User: The target is a bacterial RelE/ParE family toxin from a type II toxin-antitoxin system. Where does my 82-residue minibinder sit on it?

Target: MPYEIILAPEAVEDLRGLRADVRQKVREAIETFLKYEPTKVSKSRIKRLRGMSRPQYRLRVDEIRVFYDVTDETVEILAIVPKLEAETWLAQEGEPDEGSSPSGNSERSI

Starting binder: MRLSDRELFRRVMRYLRRREPEVYRRLLRILRRMRRRFRGETFGVILPIEGEPTSLFFAVDPETGDFSSPGADEDFLRRVLR

Structure prediction before any mutation:
């Protein structure tokens, strides 16, 4: 069964703000990689963000980063940001695991 | 097609209820959960459709029920609206 994919309000606005060709690439990547195996970590596409309770994962699409959580059969896309803004977004919007300090070491490459 | 977002949403829901009842029920459960989570804000949904190579993609205003398509699958929407 494929996952239900939800875009949070910020992600809807992020997607709307992309150029049409970039938006199409992001949509295709979400369907290709997140519909059936959103937790399948890989070197080039999906990374688990250790030390973070939210977001749990990041999908790479060229110069775009898609941050999302996975629960049961649902993927919740929290943000779709340029690579250059990804660390800032995580610092401002990320929720680290309880009691832990999310250092830059746990987010080696965004 | 130049339907308003509200009219488009009504047609999509009618189509799903008639032709894809399981997808319709899943969408209703999603809408209920997400209205609580995203009170007063638009959120997006991508739903798989059985027998279709692509999924339905649309945004929904949980307070008004208004529908918008920020990059939705145009081929699917054309079939729904034919």
């Amino acid at each position: 069964m494929p996952y239900e994919i939800i875009l949070a309000p910020e992600a809807v606005e992020d997607l709307r703000g992309l150029r049409a060709d970039v938006r199409q690439k992001v949509r295709e990547a979400i369907e290709t990689f997140l519909k059936y195996e959103p937790t399948k970590v890989s070197k080039s596409r999906i990374k688990r963000l250790r030390g973070m309770s939210r977001p749990q994962y990041r999908l790479r699409v060229d110069e775009i980063r898609v941050f999302y959580d996975v629960t049961d059969e649902t993927v919740e896309i929290l943000a779709i940001v340029p690579k250059l803004e990804a660390e800032t977004w995580l610092a401002q919007e990320g929720e680290p695991d309880e009691g832990s300090s999310p250092s830059g070491n746990s987010e080696r490459s965004i | 097609m130049r339907l308003s977002d509200r009219e488009l949403f009504r047609r999509v829901m009618r189509y799903l209820r008639r032709r894809e009842p399981e997808v319709y029920r899943r969408l209703l459960r999603i809408l209920r959960r997400m209205r609580r989570r995203f009170r007063g804000e638009t959120f997006g949904v991508i739903l798989p459709i059985e027998g279709e190579p692509t999924s339905l993609f649309f945004a929904v205003d949980p307070e008004t029920g208004d529908f918008s398509s920020p990059g939705a699958d145009e081929d699917f929407l054309r079939r729904v609206l034919r």

Reply: It is modelled along an exposed strand, pairing with the backbone of target Ile5 and Leu7 and reaching the neighboring helices. All structures and binding changes here come from computational prediction rather than measurement. I label target residues as such; the others are the binder's.

User: What does F38E/E41S/F57Y do? Phe38 rests on target Ala8 and Pro9, Glu41 on target Pro9, and Phe57 on target Leu7, Leu15 and Arg27.

Reply: This variant is expected to reduce affinity, and it has no reliable placement. Putting a charge against a nonpolar patch may contribute, though the three changes cannot be separated.

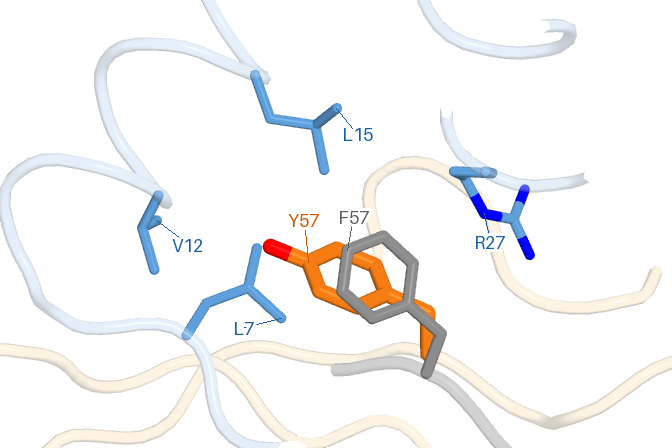
F57Y is shown near target Leu7, Val12, Leu15 and Arg27, with the old side chain gray, the new one orange and target residues blue. In every panel, a dashed line is a polar contact in that particular model; a bond that most other predictions lack is treated as absent in the text.

User: And R37Y/G44F/T54A? Arg37 forms a salt bridge with target Glu76, Gly44 pairs with target Leu7's backbone, and Thr54 grazes target Glu31.

Reply: The predicted effect is strongly negative. No dependable pose emerges, but a ring replacing glycine could crowd the paired strands, and tyrosine cannot keep the salt bridge.

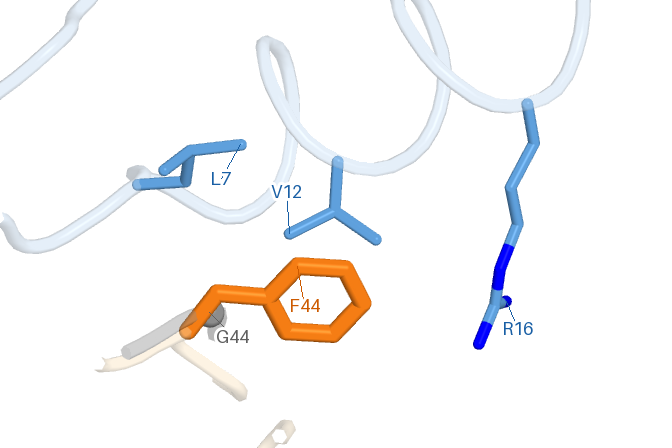
G44F is shown with target Leu7, Val12 and Arg16.

User: What about E41R/T42P/S55I? In the loop, Glu41 lies against target Pro9 and Thr42 brushes target Ala8 and Pro9. On the second strand, Ser55 meets target Glu31.

Reply: It is expected to enhance affinity greatly and becomes the working design. Arg41 adds a salt bridge to target Glu10, Ile55 lies against target Leu15 and Arg27, and Asp73 pairs with that arginine. Pro53 reaches target Glu31, while Phe57 moves to target Val12. Better charge matching, a stiffer loop and added nonpolar contact may all contribute.

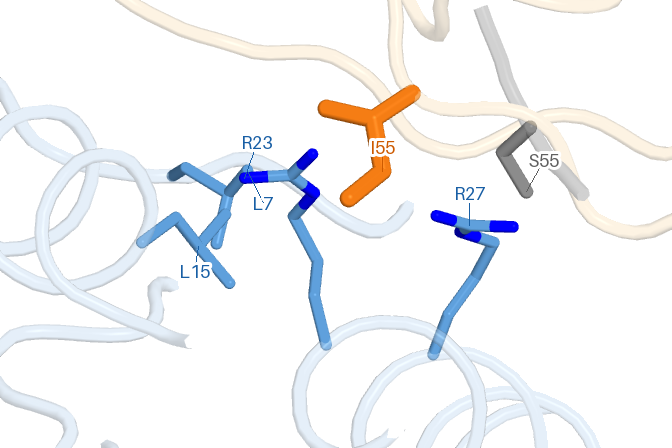
S55I is shown near target Leu7, Leu15, Arg23 and Arg27, with the old binder overlaid on the new pose.

User: How does I30R/F43M/I46V compare? Ile30 touches target Glu4, Phe43 skims target Leu7 and Val12, and Ile46 nestles among target Ile5, Leu7 and Ile30.

Reply: It is computed to be highly unfavorable. Arg30 gains a salt bridge to target Glu4 and Met43 covers target Leu7 through Pro9, but Phe38 loses its contacts and Val46 retains only target Ile5. The lost nonpolar packing probably outweighs the gains.

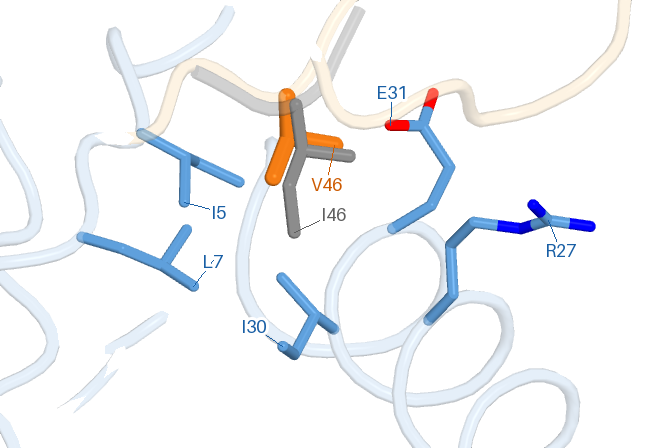
I46V appears among target Ile5, Leu7 and Ile30.

User: Consider I30Q/R37M/F57Y. Ile30 contacts target Glu4, Arg37 pairs with target Glu76, and Phe57 leans on target Val12.

Reply: These changes are predicted to destabilize the complex. Gln30 and Tyr57 keep the same partners, but Met37 hardly reaches target Glu76, and Val45 leaves target Ile6. Losing the salt bridge is one plausible cause.

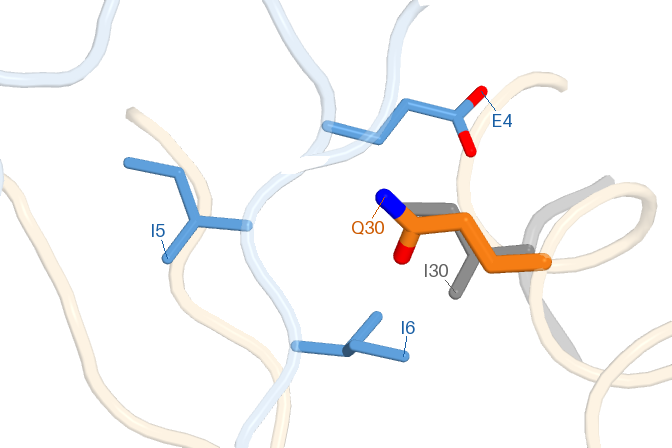
I30Q is drawn beside target Glu4, Ile5 and Ile6.

User: What happens with F43Y/G44W/T54D? Phe43 lightly touches target Leu7 and Val12, Gly44 hydrogen-bonds to target Leu7, and Thr54 grazes target Arg27.

Reply: Affinity is expected to be sharply reduced. Trp44 keeps the backbone bond and reaches target Val12, Leu15 and Arg16, while Asp54 pairs with target Lys35 but approaches the like-charged target Glu31. The binder shifts, and Pro53, Ile55 and Phe57 lose contacts, suggesting that tryptophan fits only by displacing the sheet.

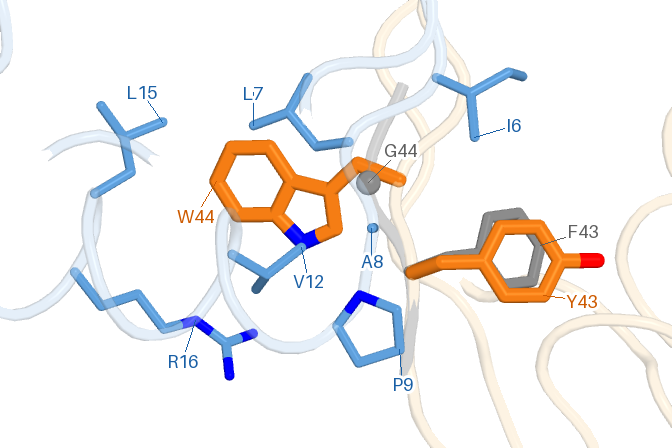
G44W and F43Y are shown with target Leu7, Pro9, Val12, Leu15 and Arg16.

User: And R41E/I55S/A59V? Arg41 engages target Pro9 and Glu10, Ile55 meets target Leu15 and Arg27, and Ala59 has no lasting target partner.

Reply: The predicted effect is large and negative. In a shifted pose, Ser55 meets target Glu31 and Val59 touches target Val12, while the salt bridges to target Glu10 and Arg27 disappear. Pro42 apparently cannot sustain the earlier gain in this combination.

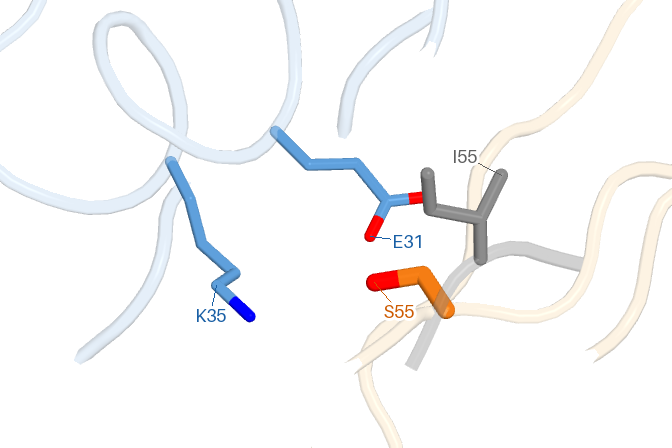
I55S is shown near target Glu31 and Lys35, with the old binder overlaid on the new pose.

User: What about V45Y/P48M/I55E, all in strands? Val45 rests on target Ile6, Pro48 brushes target Glu31 and Lys35, and Ile55 contacts target Leu15 and Arg27.

Reply: This set is predicted to destabilize the complex considerably. Tyr45 hydrogen-bonds to target Glu4 and Met48 reaches target Ile5, Glu31 and Lys35, but the binder moves, and Arg33 and Asp73 lose their salt bridges. Glu55 only skims target Arg27, perhaps because a carboxylate suits this partly nonpolar patch poorly.

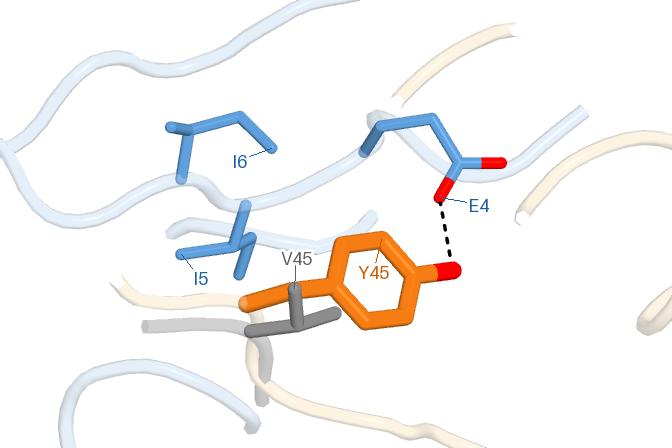
V45Y appears alongside target Glu4, Ile5 and Ile6.

User: How does R41I/P42F/P53E fare? Arg41 contacts target Pro9 and Glu10, Pro42 grazes target Ala8, Pro9 and Val12, and Pro53 sits against target Arg27 and Glu31.

Reply: It is computed to be very unfavorable, with no trustworthy placement. Possible causes include the lost arginine charge, flexibility from removing two prolines, and repulsion from target Glu31.

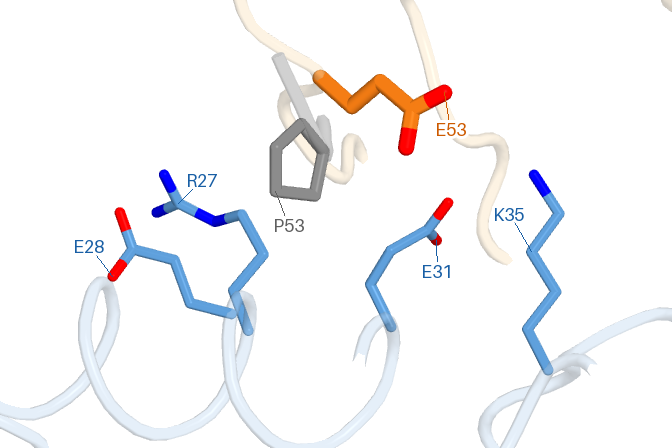
P53E is overlaid on the earlier design's pose near target Arg27, Glu28, Glu31 and Lys35.

User: And R33N/M34L/E50D? On the second helix, Arg33 bonds with target Glu4 and Thr74, and Met34 covers target Ile6. The loop's Glu50 makes no consistent contact.

Reply: The predicted effect is positive, making this the working design. Leu34 stays on target Ile6, which Val45 leaves, and Ile55 gains target Leu7. Neither Asn33 nor Asp50 holds the target. Leucine may fit with less flexibility than methionine, but the contacts do not clearly explain the gain.

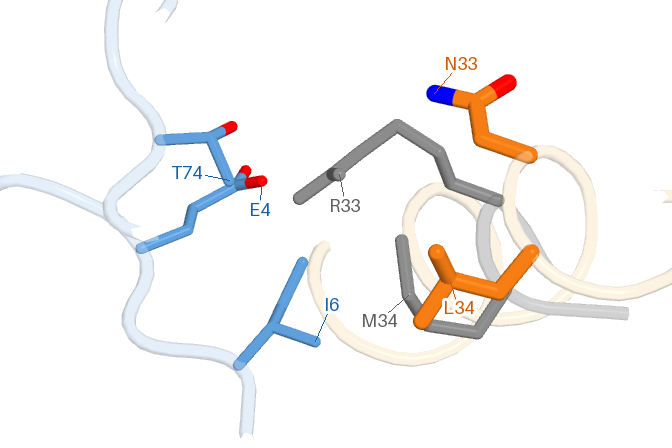
R33N and M34L are drawn with target Glu4, Ile6 and Thr74.

User: What does R26K/R37T/G44K do? Arg26 and Arg37 form salt bridges with target Glu4 and Glu76, respectively, and Gly44 pairs with target Leu7.

Reply: It is expected to reduce affinity substantially, and its pose is uncertain. Lysine may crowd the strand pairing, as suspected for other large residues at position 44, while threonine removes a complementary charge.

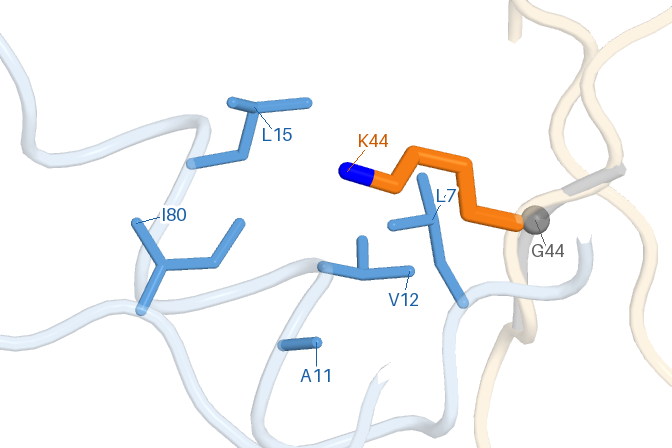
G44K is overlaid on the earlier design's pose near target Leu7, Ala11, Val12, Leu15 and Ile80.

User: Consider R41K/V60S/R82Q. Arg41 now rests on target Pro9, while Val60 and Arg82 lack regular target contacts.

Reply: The predicted effect is roughly neutral, so the working design stays. Lys41 also lies against target Pro9, suggesting that either long, positive side chain can serve.

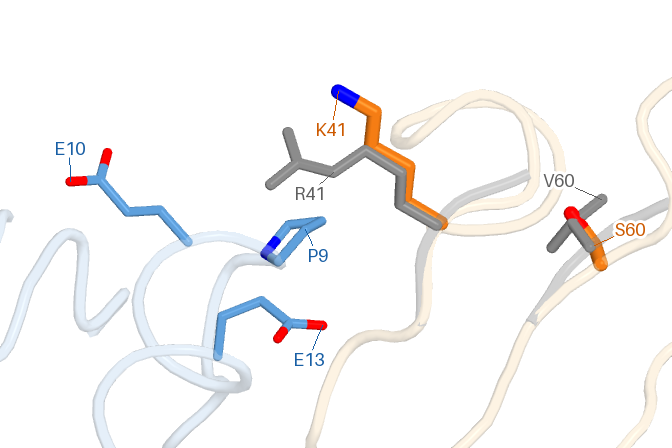
R41K and V60S are shown with target Pro9, Glu10 and Glu13.

User: What about N33R/P42T/D75S? Pro42 brushes target Pro9 and Val12; Asn33 and Asp75 have no persistent target partners.

Reply: Affinity is expected to stay about level, and nothing is carried forward. Arg33 pairs with target Glu4, Arg41 pairs with target Glu10, and Thr42 makes only glancing contacts. Such salt bridges may add little because water competes for the charges.

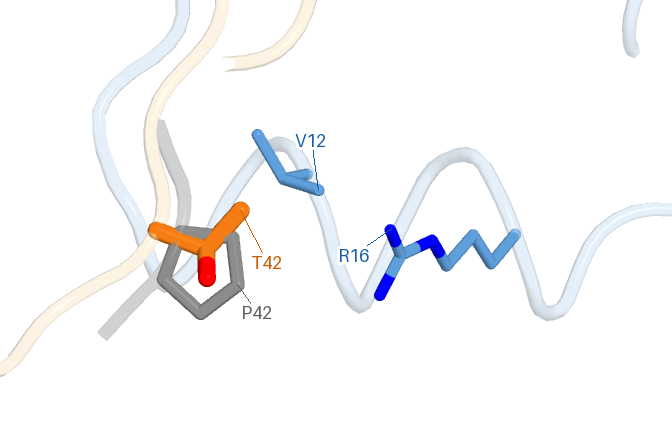
P42T appears near target Val12 and Arg16.

User: And N33R/P42T/P48N? Of the original residues, only Pro42 regularly meets the target, again lightly.

Reply: This is computed to be essentially neutral and is not kept. The same two salt bridges appear, with hydrogen bonds from Arg33 to target Thr74 and Asn48 to target Lys35, while Ile55 leaves target Leu7. Both variants restoring Arg33 hint that its removal was not the main source of the earlier gain.

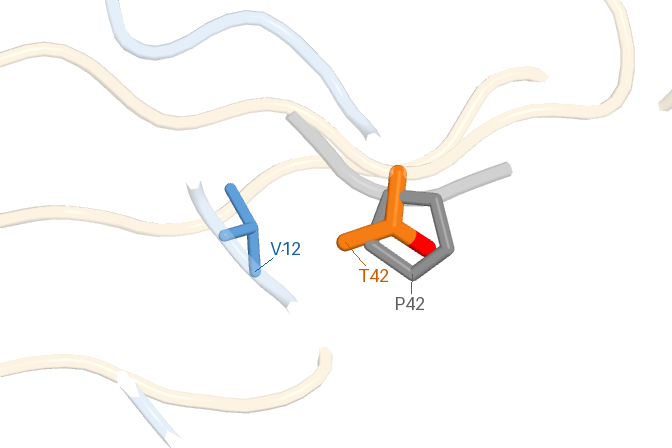
P42T is drawn beside target Val12.

User: How about F38R/T54V/I55F? Phe38 covers target Ala8 and Pro9, Thr54 skims target Arg27, and Ile55 contacts target Leu7 and Arg27.

Reply: The complex is predicted to be strongly destabilized. Phe55 spreads across target Leu7, Leu15, Arg23, Arg27 and Ile30, and Val54 remains peripheral. Arg38, however, abandons the nonpolar patch for target Glu76, which Arg37 loses. That exchange may cost more than the larger ring supplies.

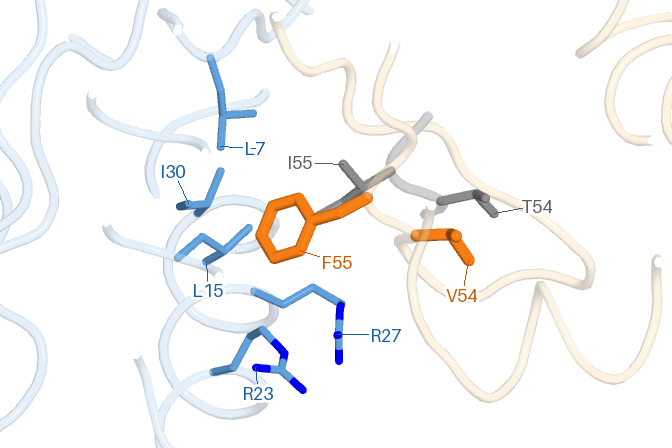
I55F and T54V appear with target Leu7, Leu15, Arg23, Arg27 and Ile30.

User: What follows from I30K/L34H/F38V? Ile30 touches target Glu4 and Ile6, Leu34 shares target Ile6, and Phe38 lies over target Ala8 and Pro9.

Reply: A large negative effect is predicted, and the binder cannot be placed reliably. Two polar replacements and a smaller side chain probably erode the hydrophobic face covering the target strand.

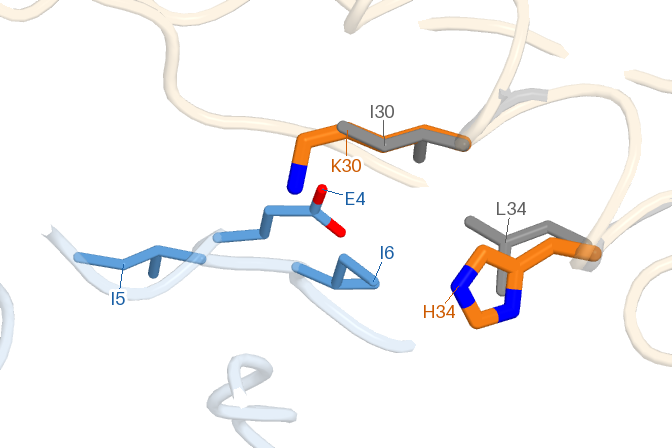
I30K and L34H are overlaid on the earlier design's pose beside target Glu4, Ile5 and Ile6.

User: And R26M/L34W/F57W? Arg26 pairs with target Glu4, Leu34 meets target Ile6, and Phe57 meets target Val12.

Reply: Together they are computed to be markedly unfavorable. Met26 loses the salt bridge, Trp34 extends to target Thr74 and Glu76, and Trp57 keeps its partner. Ile55 leaves target Leu7. The missing charge or awkward bulk could be responsible.

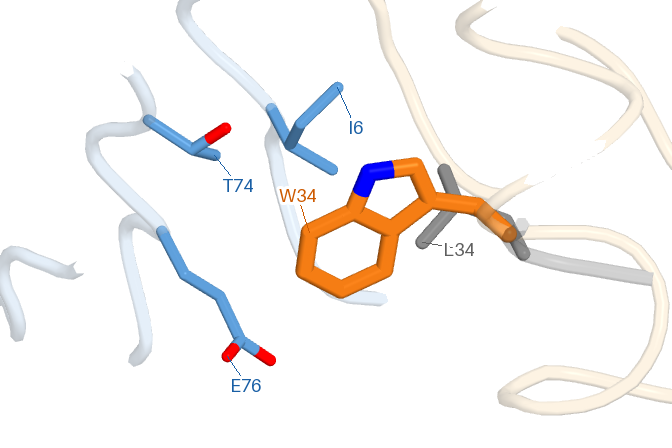
L34W is shown with target Ile6, Thr74 and Glu76.

User: What about F38R/A59Y/V80I? Phe38 sits on target Ala8 and Pro9, whereas Ala59 and Val80 make no sustained target contact.

Reply: This variant is expected to reduce affinity greatly. Arg38 again takes target Glu76 from Arg37, Phe43 loses target Pro9, and Tyr59 and Ile80 remain unengaged. Ile46 and Ile55 gain some packing, but the repeated pattern suggests that covering target Ala8 and Pro9 matters more.

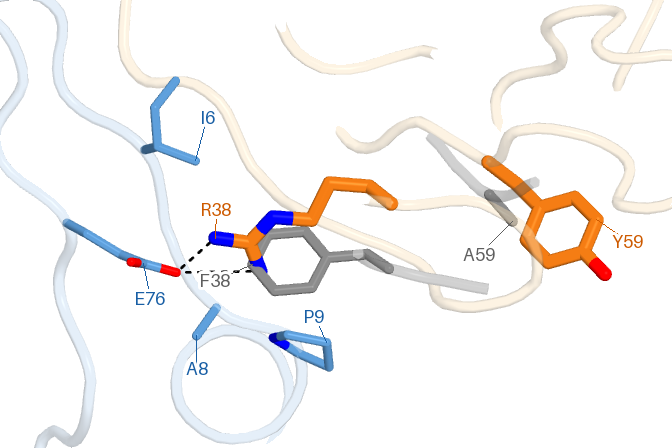
F38R and A59Y are drawn with target Ile6, Ala8, Pro9 and Glu76.

User: How does P42T/I55S/P70A compare? Pro42 grazes target Pro9 and Val12, Ile55 rests against target Leu7 and Arg27, and the loop's Pro70 has no regular partner.

Reply: Predicted affinity is about unchanged, and the working design stands. Thr42 and Ser55 touch only lightly, but Ala70's backbone hydrogen-bonds to target Arg16, Phe57 gains target Leu15 and Arg16, and Ile46 gains target Ile30. These contacts may compensate, so Ile55 does not appear indispensable.

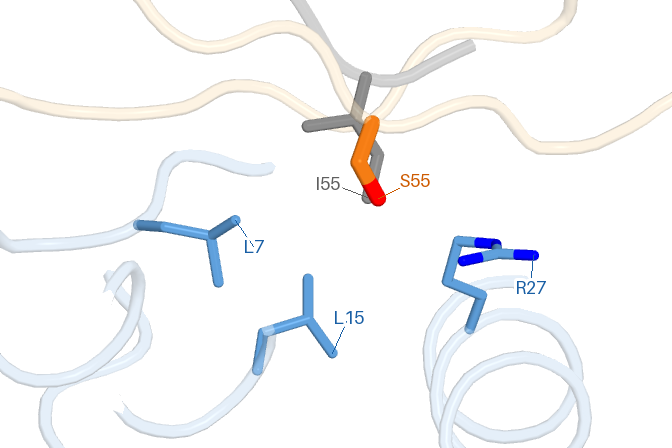
I55S appears near target Leu7, Leu15 and Arg27.

User: Which design comes out best overall?

Reply: The one carrying E41R/T42P/S55I and R33N/M34L/E50D. It has a confidently modelled interface and is expected to bind far better than the start.

Final binder: MRLSDRELFRRVMRYLRRREPEVYRRLLRILRNLRRRFRGRPFGVILPIDGEPTILFFAVDPETGDFSSPGADEDFLRRVLR

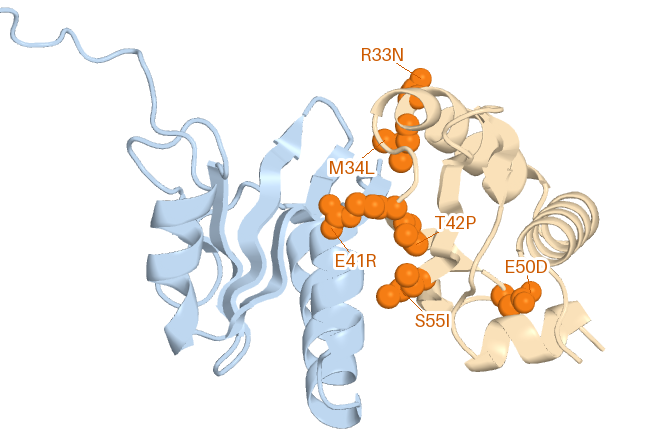
The whole final complex shows the target in pale blue and the binder in pale orange, with side chains that differ from the start as orange spheres.

User: What does this target want from a binder?

Reply: The predictions favor backbone pairing from Gly44 and Ile46 to target Leu7 and Ile5, surrounded by fitted nonpolar side chains. That means Ile30 and Leu34 over target Ile6, Phe38 over target Ala8 and Pro9, Ile46 against target Ile5, and Phe57 against target Val12. Isoleucine suits position 55, although serine can be tolerated.

Around the rim, they favor complementary charges: Arg26 and Arg29 by target Glu4, Arg37 by target Glu76, arginine or lysine at 41, and Asp73 by target Arg27. Positions 33 and 42 allow some variety.

Because the changes came in groups, individual preferences remain inferences. Still, the predictions argue against bulk at 44, charged or smaller residues at 38, polar residues at 30 and acidic ones at 41 or 55, and against adding contacts that displace the existing nonpolar packing.